# Side-chain replacements in an antibody Fv against the PI3K-ABD domain

The target is the PI3K-ABD domain of human phosphatidylinositol 4,5-bisphosphate 3-kinase catalytic subunit alpha isoform.

Target sequence: MPPRILVECLLPNGMIVTLECLREATLITIKHELFKEARKYPLHQLLQDESSYIFVSVTQEAEREEFFDETRRLCDLRLFQPFLKVIEPV

Starting Fv, numbered sequentially along each chain: VH: EVQLVQSGAEVKKPGSSVKVSCKASGYTFTNLFLHWVRQAPGQGLEWIGEIVPLIDFPKYNQKFKDRATLTVDKSTSTAYMELSSLRSEDTAVYYCARESLLTFGSILEVWGQGTLVTVSS VL: DIQMTQSPSSVSASVGDRVTITCKASQSIRNGLAWYQQKPGKSPKLLIYKASDLQSGVPSRFSDSGSGTDFTLTISSLQPEDFATYFCQQFYRDPYTFGGGTKVEIK

Computed backbone of the complex, before any changes:
Amino acid sequence: MPPRILVECLLPNGMIVTLECLREATLITIKHELFKEARKYPLHQLLQDESSYIFVSVTQEAEREEFFDETRRLCDLRLFQPFLKVIEPV
Amino acid sequence: EVQLVQSGAEVKKPGSSVKVSCKASGYTFTNLFLHWVRQAPGQGLEWIGEIVPLIDFPKYNQKFKDRATLTVDKSTSTAYMELSSLRSEDTAVYYCARESLLTFGSILEVWGQGTLVTVSS
Amino acid sequence: DIQMTQSPSSVSASVGDRVTITCKASQSIRNGLAWYQQKPGKSPKLLIYKASDLQSGVPSRFSDSGSGTDFTLTISSLQPEDFATYFCQQFYRDPYTFGGGTKVEIK
């Protein structure tokens, strides 16, 4: 895995934000940078505080995974692709 | 503009198979699940299964797992649902649908127009 | 499988009426319920889940409530374009299942 990875992030307001992330970046760091970037656009007004949301994605085993443990690092998630969807947990 | 455009209506005899297509356009990412749902005339909705187009990995409602086959062609952004051993109770409108941006479950935000499949002798 | 029981199966109502539709799950689905509207000859349309502003284009007269097993869709003042069939759907656990529908008809 390269030291920096482009991660495509899909927000619940329909925004798509691409972040350049360190491979060892934690999910909490990535989420913070994501919401910081989203504030540059008017649609951010539809978003709740970042603490209301978690990341989800599809793993290399083709499993849907909700990442409740935000201390995990990007490189350890075993994502099928560098894609993270932001949801409000059920 | 996000669209799901399905193949046309079909009339089938009992015991045969049908393959319905669903062409996606207007979005550039395929990591979201694509679902198939059917609706018999005058009746409710029934979930058939889902597929992640990127990895071509289907999951089925147990009711259909022996007769339904979900596939994708990534080069044409087209999903397919094949249902075999057709019976009269399989007469329904078949829909493809893309799940919502807001959840990881099966909230179906974008729907195809539906494909009527009629099974009669 | 989680069964979704929807009632009533139909209701006759006039413009301006308050309409309430209920949906009951056979086991807890927490907050994992969505509502769809379907007009004759058309595909279902996602209507509401969690009464969120992120569902732009949904009139404020639509609201939902409930958690666990008992859920309600309310139309506070029925409009002519609201005459349709409404379905609930649980998105908590596969197989994702739907209620039987409620047809809202003009009186």

Every structure and every statement about binding here comes from computed predictions of the interface, not from measurement.

## The light-chain CDR-L3 and heavy-chain CDR-H2 loops

The first variant, light-chain D94F, is predicted to boost binding over the starting design. The start has no reliably modelled complex, so the old contacts are unknown. The new phenylalanine in CDR-L3 only grazes target R64, too little to explain the gain. This variant becomes the current lead.

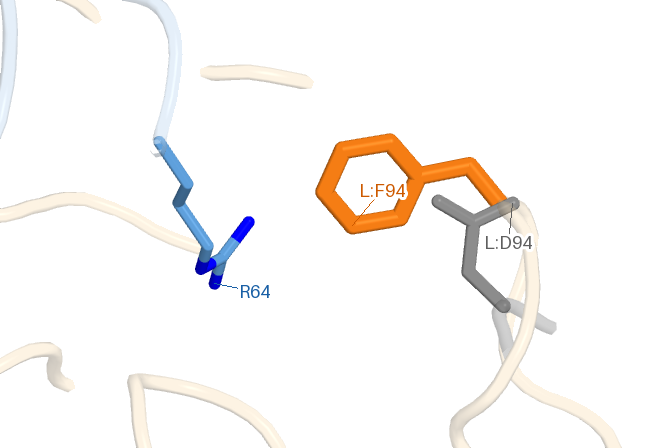
Light-chain D94F beside target R64, with the old side chain in gray, the new one in orange and target residues in blue. Dashes in these pictures mark polar contacts in a single prediction; the text goes by what most predictions agree on, which may be fewer bonds.

Heavy-chain E50Y, in CDR-H2, is expected to reduce affinity sharply. The glutamate forms a salt bridge with target R64, whereas the tyrosine variant cannot be placed on the target with confidence. Losing the charge pair plausibly removes an anchor, and the current lead keeps its glutamate.

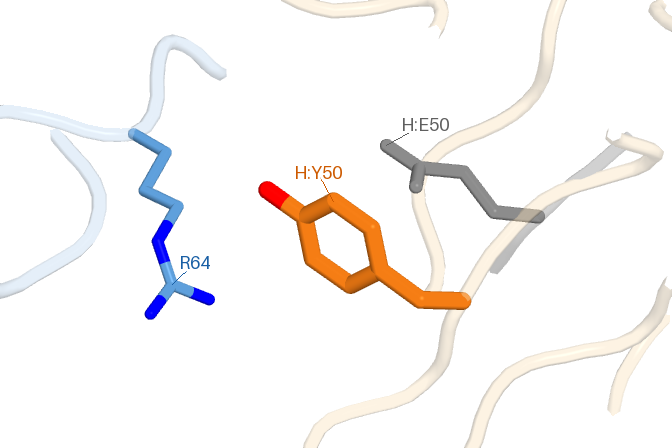
Heavy-chain E50Y with target R64.

## CDR-H1 and the target's strands

With heavy-chain N31S, predicted binding is essentially unchanged. The asparagine hydrogen-bonds to target E8 and rests against target F83, while serine retains only the F83 contact. The hydrogen bond appears dispensable, although contacts also shift elsewhere. Serine is not adopted.

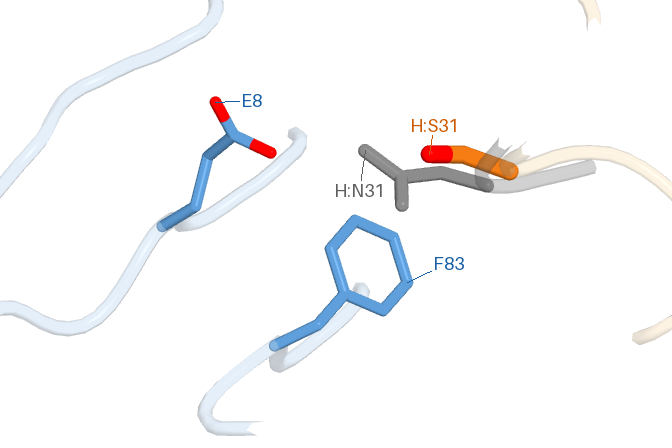
Heavy-chain N31S with target E8 and F83.

At the same position, heavy-chain N31M is expected to enhance affinity. Methionine also gives up the hydrogen bond, but it lies across target E8, L10, I16 and F83. A long, flexible, nonpolar side chain seems to suit this largely hydrophobic patch better than a short amide. The replacement joins the current lead.

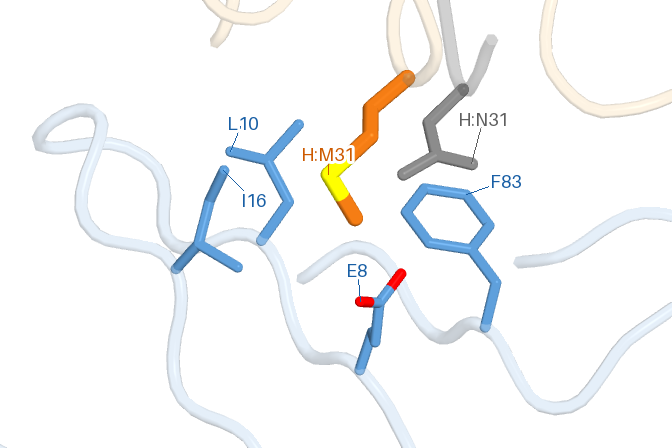
Heavy-chain N31M with target E8, L10, I16 and F83.

## Around target P12 and A62

Heavy-chain L102V, in CDR-H3, leaves expected affinity about where it was. Both leucine and the shorter valine touch target P12, suggesting that this loop contact does not need the extra carbon. Leucine stays.

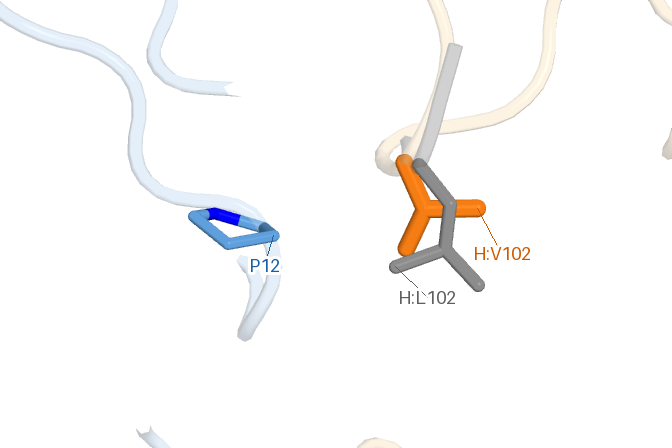
Heavy-chain L102V with target P12.

Heavy-chain F57W, in CDR-H2, makes no appreciable difference to predicted binding. Either ring sits against target A62, whose methyl group probably offers little additional surface to a larger partner. The current lead retains phenylalanine.

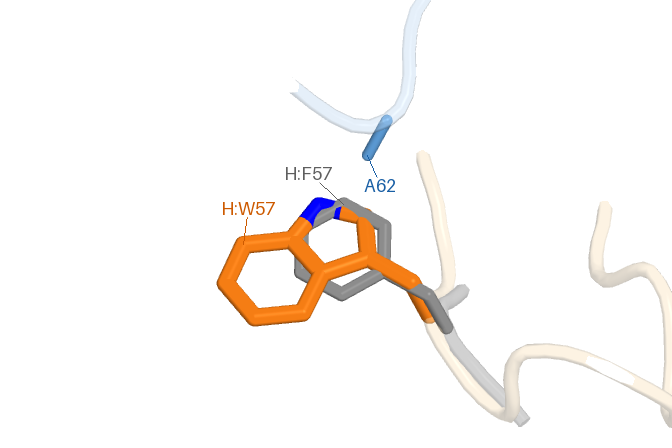
Heavy-chain F57W with target A62.

## The second CDR of each chain

Light-chain D53K is predicted to boost binding slightly. Neither aspartate nor lysine at this CDR-L2 position holds a steady contact with the target. Elsewhere, heavy-chain L54 gains a backbone hydrogen bond to target Q81, and heavy-chain L102 loses touch with target P12. The charge reversal may help at a distance, but the contacts give no clear explanation. Lysine is carried forward.

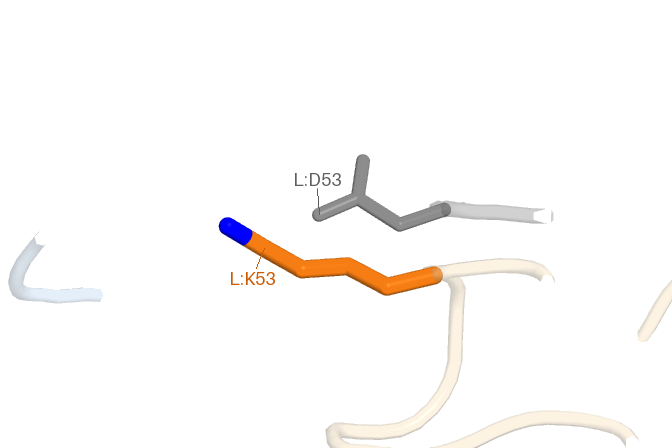
Light-chain D53K, with no target residue near enough to be drawn.

Heavy-chain V52F is expected to enhance affinity greatly. Valine makes no lasting target contact, while phenylalanine reaches from CDR-H2 to target V58 and F83. The ring likely fills a hydrophobic space that the smaller side chain leaves empty.

Other contacts change with it. Heavy-chain I55 meets target A62, heavy-chain L102 returns to target P12, and light-chain K53 now forms a salt bridge with target E88. Hydrogen bonds from heavy-chain L54 to target Q81 and from light-chain Y96 to target R64 disappear. This variant becomes the current lead.

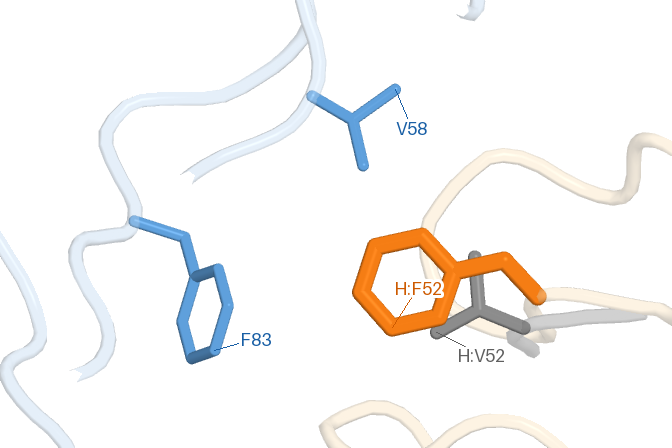
Heavy-chain V52F with target V58 and F83.

## Around target R64

Heavy-chain F104Y, in CDR-H3, is predicted to diminish binding. Phenylalanine nestles against target V56, S57 and R64, and its backbone hydrogen-bonds to R64. Tyrosine instead lies against target E66 and I87, and neighbouring heavy-chain G105 also loses its backbone bond to R64. The added hydroxyl may be poorly accommodated in the original site, displacing the ring and its loop. Phenylalanine is retained.

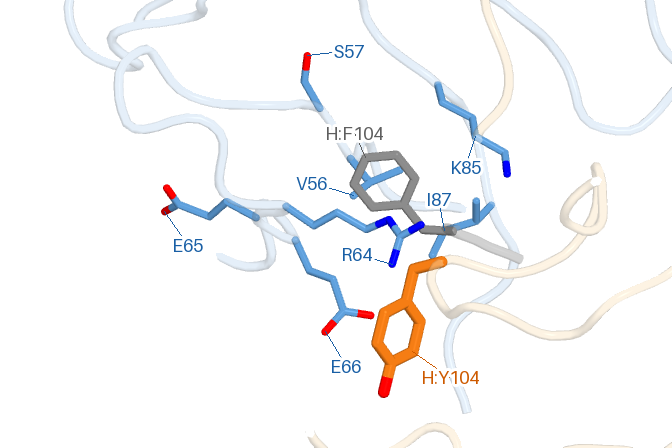
Heavy-chain F104Y amid target residues including V56, S57, R64, E66 and I87.

One position along, heavy-chain G105W is expected to reduce affinity. Tryptophan reaches target V90, but the backbone hydrogen bonds to target R64 from both this position and heavy-chain F104 are lost. Glycine, lacking a side chain, probably permits a close approach or loop shape that tryptophan cannot match. The variant is set aside.

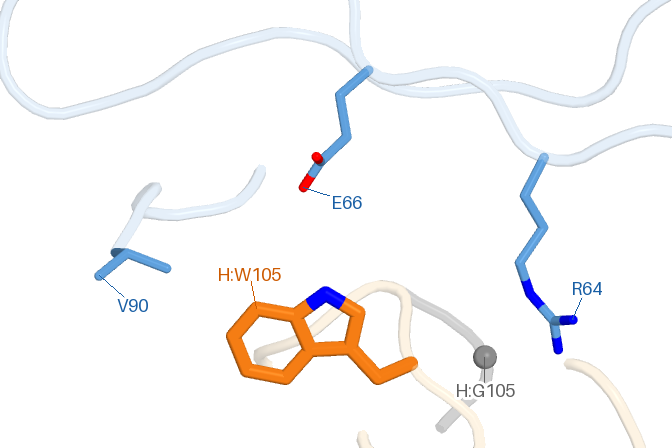
Heavy-chain G105W with target R64, E66 and V90.

Heavy-chain E50Y, tried again on the current lead, is predicted to diminish binding slightly. Tyrosine replaces the salt bridge to target R64 with a hydrogen bond and packing, and light-chain F94 and Y96 also engage that arginine. The penalty is much smaller than before, perhaps because the interface now has more support elsewhere. The cost of a replacement thus depends on its background, though glutamate is preferred in both cases and stays.

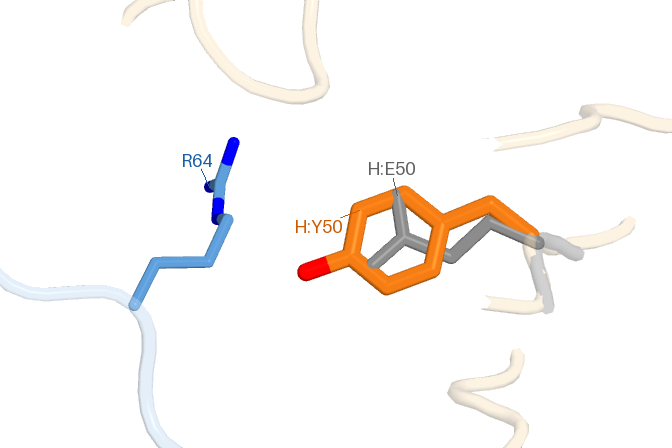
Heavy-chain E50Y in the current lead, beside target R64.

## The surface from target E8 to I16

Expected affinity holds steady with heavy-chain L102W. Tryptophan contacts target P12, as leucine does and valine did earlier. This position appears to tolerate nonpolar side chains of quite different sizes without rewarding bulk, and leucine remains.

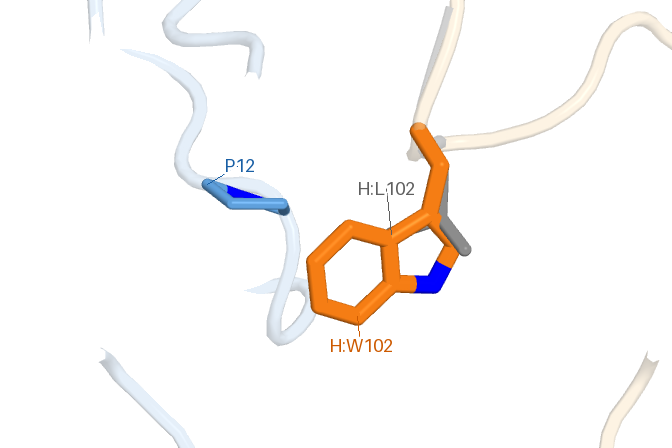
Heavy-chain L102W with target P12.

Heavy-chain M31S has little effect on predicted binding. Serine keeps the contact with target F83 but gives up those with E8, L10 and I16. Given methionine's earlier advantage, the contacts do not account for this result. The position may matter less now that heavy-chain F52 also covers target F83. The current lead keeps methionine.

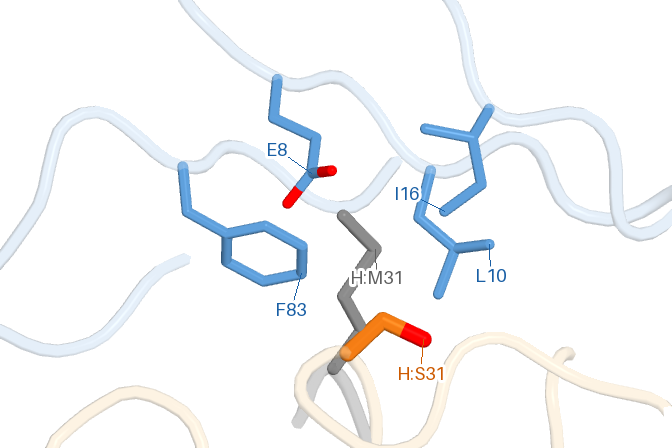
Heavy-chain M31S with target E8, L10, I16 and F83.

The heavy-chain M31Y variant is predicted to bind about as well as the current lead. Tyrosine covers target E8, I16 and F83, missing only L10 from methionine's set. Together with the serine result, this suggests that the position is permissive in this background. Tyrosine is not carried forward.

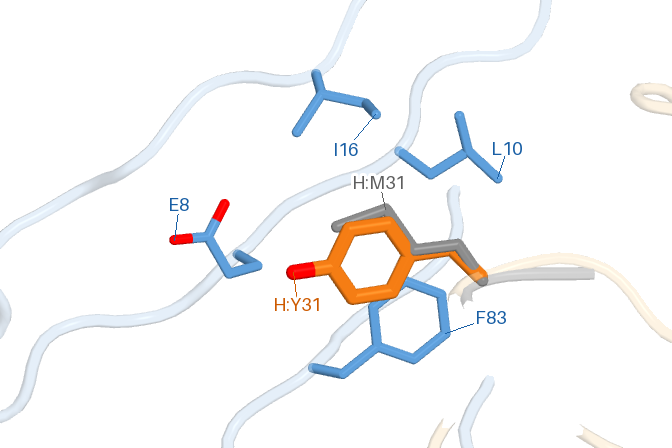
Heavy-chain M31Y with target E8, L10, I16 and F83.

## Along CDR-H3

Heavy-chain F104R is expected to reduce affinity. Arginine preserves the packing and backbone bond to target R64 and adds a salt bridge with target E66, but it leaves target V56 and S57. Tyrosine at this position loses those same two partners. The shared loss suggests that the phenyl ring's fit there is worth more than a new charge pair, so phenylalanine stays.

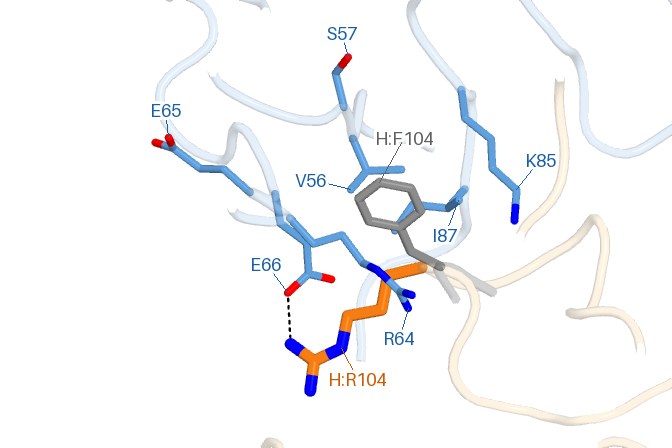
Heavy-chain F104R amid target residues including V56, S57, R64 and E66.

Heavy-chain T103M is neutral for predicted binding. Both residues hydrogen-bond to target K85 through their backbone, an interaction that need not depend on the side chain. Threonine is kept.

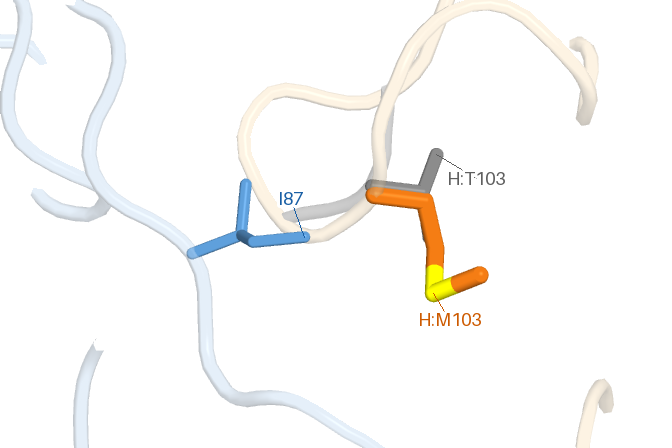
Heavy-chain T103M with nearby target I87.

With heavy-chain L101V, expected affinity hardly moves. Leucine lies against target L10 and G14, whereas valine touches target P12 and makes a backbone hydrogen bond to target K85. The new contacts may roughly offset the old ones. The current lead is unchanged.

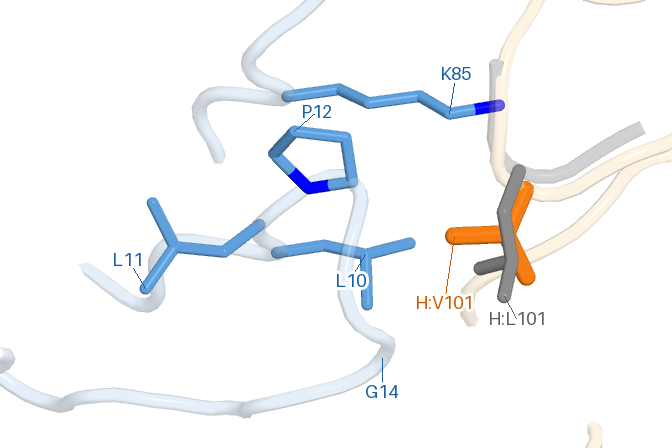
Heavy-chain L101V with target L10, L11, P12, G14 and K85.

## CDR-H2 at target V58 and F83

Heavy-chain F52W is predicted to diminish binding. Tryptophan still contacts target V58 and F83, but the surroundings shift. Heavy-chain M31 loses target L10, heavy-chain I55 trades target A62 for Q81, and heavy-chain K59 loses its salt bridge with target E63. Read alongside valine, this points to a preferred size: valine falls short, while tryptophan probably crowds its neighbours. Phenylalanine remains.

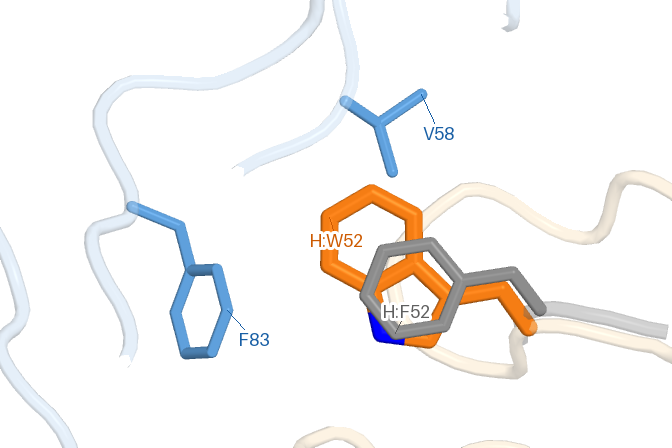
Heavy-chain F52W with target V58 and F83.

## CDR-L2 at target E88 and V90

Light-chain K50N leaves predicted binding much the same. Lysine rests against target V90, which the shorter asparagine only brushes. Meanwhile, light-chain K53 exchanges its salt bridge with target E88 for a hydrogen bond to the backbone of V90. This edge seems able to rearrange at little cost, and the replacement is not adopted.

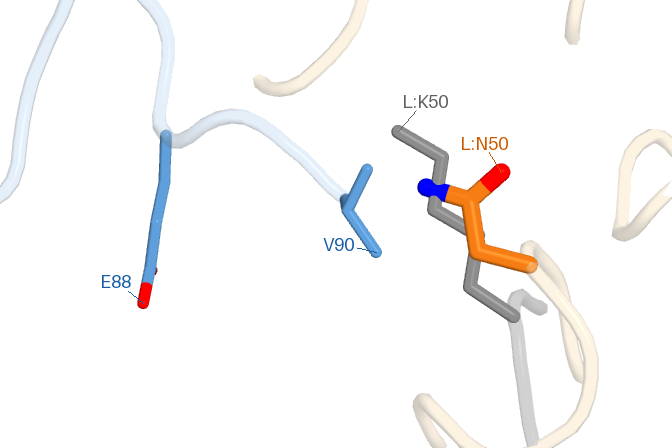
Light-chain K50N with target E88 and V90.

## The whole interface

The best design combines heavy-chain N31M/V52F with light-chain D53K/D94F. Together these replacements are expected to enhance affinity greatly over the start, and the complex is modelled with confidence.

Final Fv: VH: EVQLVQSGAEVKKPGSSVKVSCKASGYTFTMLFLHWVRQAPGQGLEWIGEIFPLIDFPKYNQKFKDRATLTVDKSTSTAYMELSSLRSEDTAVYYCARESLLTFGSILEVWGQGTLVTVSS VL: DIQMTQSPSSVSASVGDRVTITCKASQSIRNGLAWYQQKPGKSPKLLIYKASKLQSGVPSRFSDSGSGTDFTLTISSLQPEDFATYFCQQFYRFPYTFGGGTKVEIK

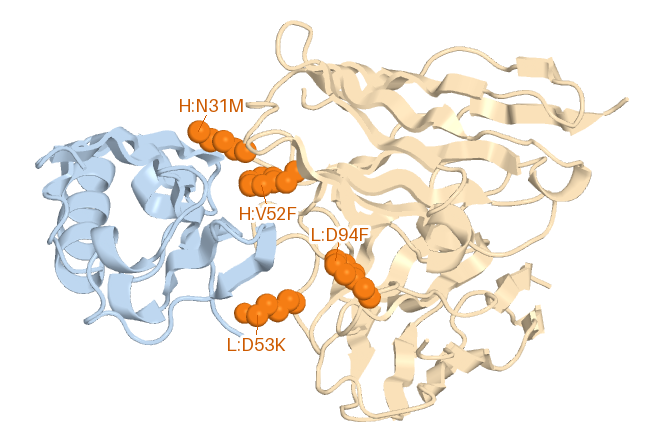
The final complex, with the target in pale blue, the binder in pale orange and the side chains of heavy-chain N31M/V52F and light-chain D53K/D94F as orange spheres.

The predictions favor an interface carried mainly by the heavy chain, with phenylalanine at position 52 against target V58 and F83, and another at position 104 against target V56, S57 and R64. They also favor holding target R64 with a glutamate at heavy-chain 50 and with backbone hydrogen bonds from heavy-chain F104 and G105.

Methionine at heavy-chain 31 suits the patch around target L10 and I16, though serine and tyrosine do about as well in the final background. On the light chain, the predictions prefer phenylalanine to aspartate at 94 and, slightly, lysine to aspartate at 53, for reasons the contacts leave uncertain. Heavy-chain 57 and 101 to 103, along with light-chain 50, tolerate the replacements tried.

On the heavy chain, the predictions argue against tryptophan at 52 or 105, tyrosine or arginine at 104, and tyrosine in place of the acid at 50. They favor nonpolar rings sized to their sites, with the salt bridge and backbone bonds to target R64 left intact.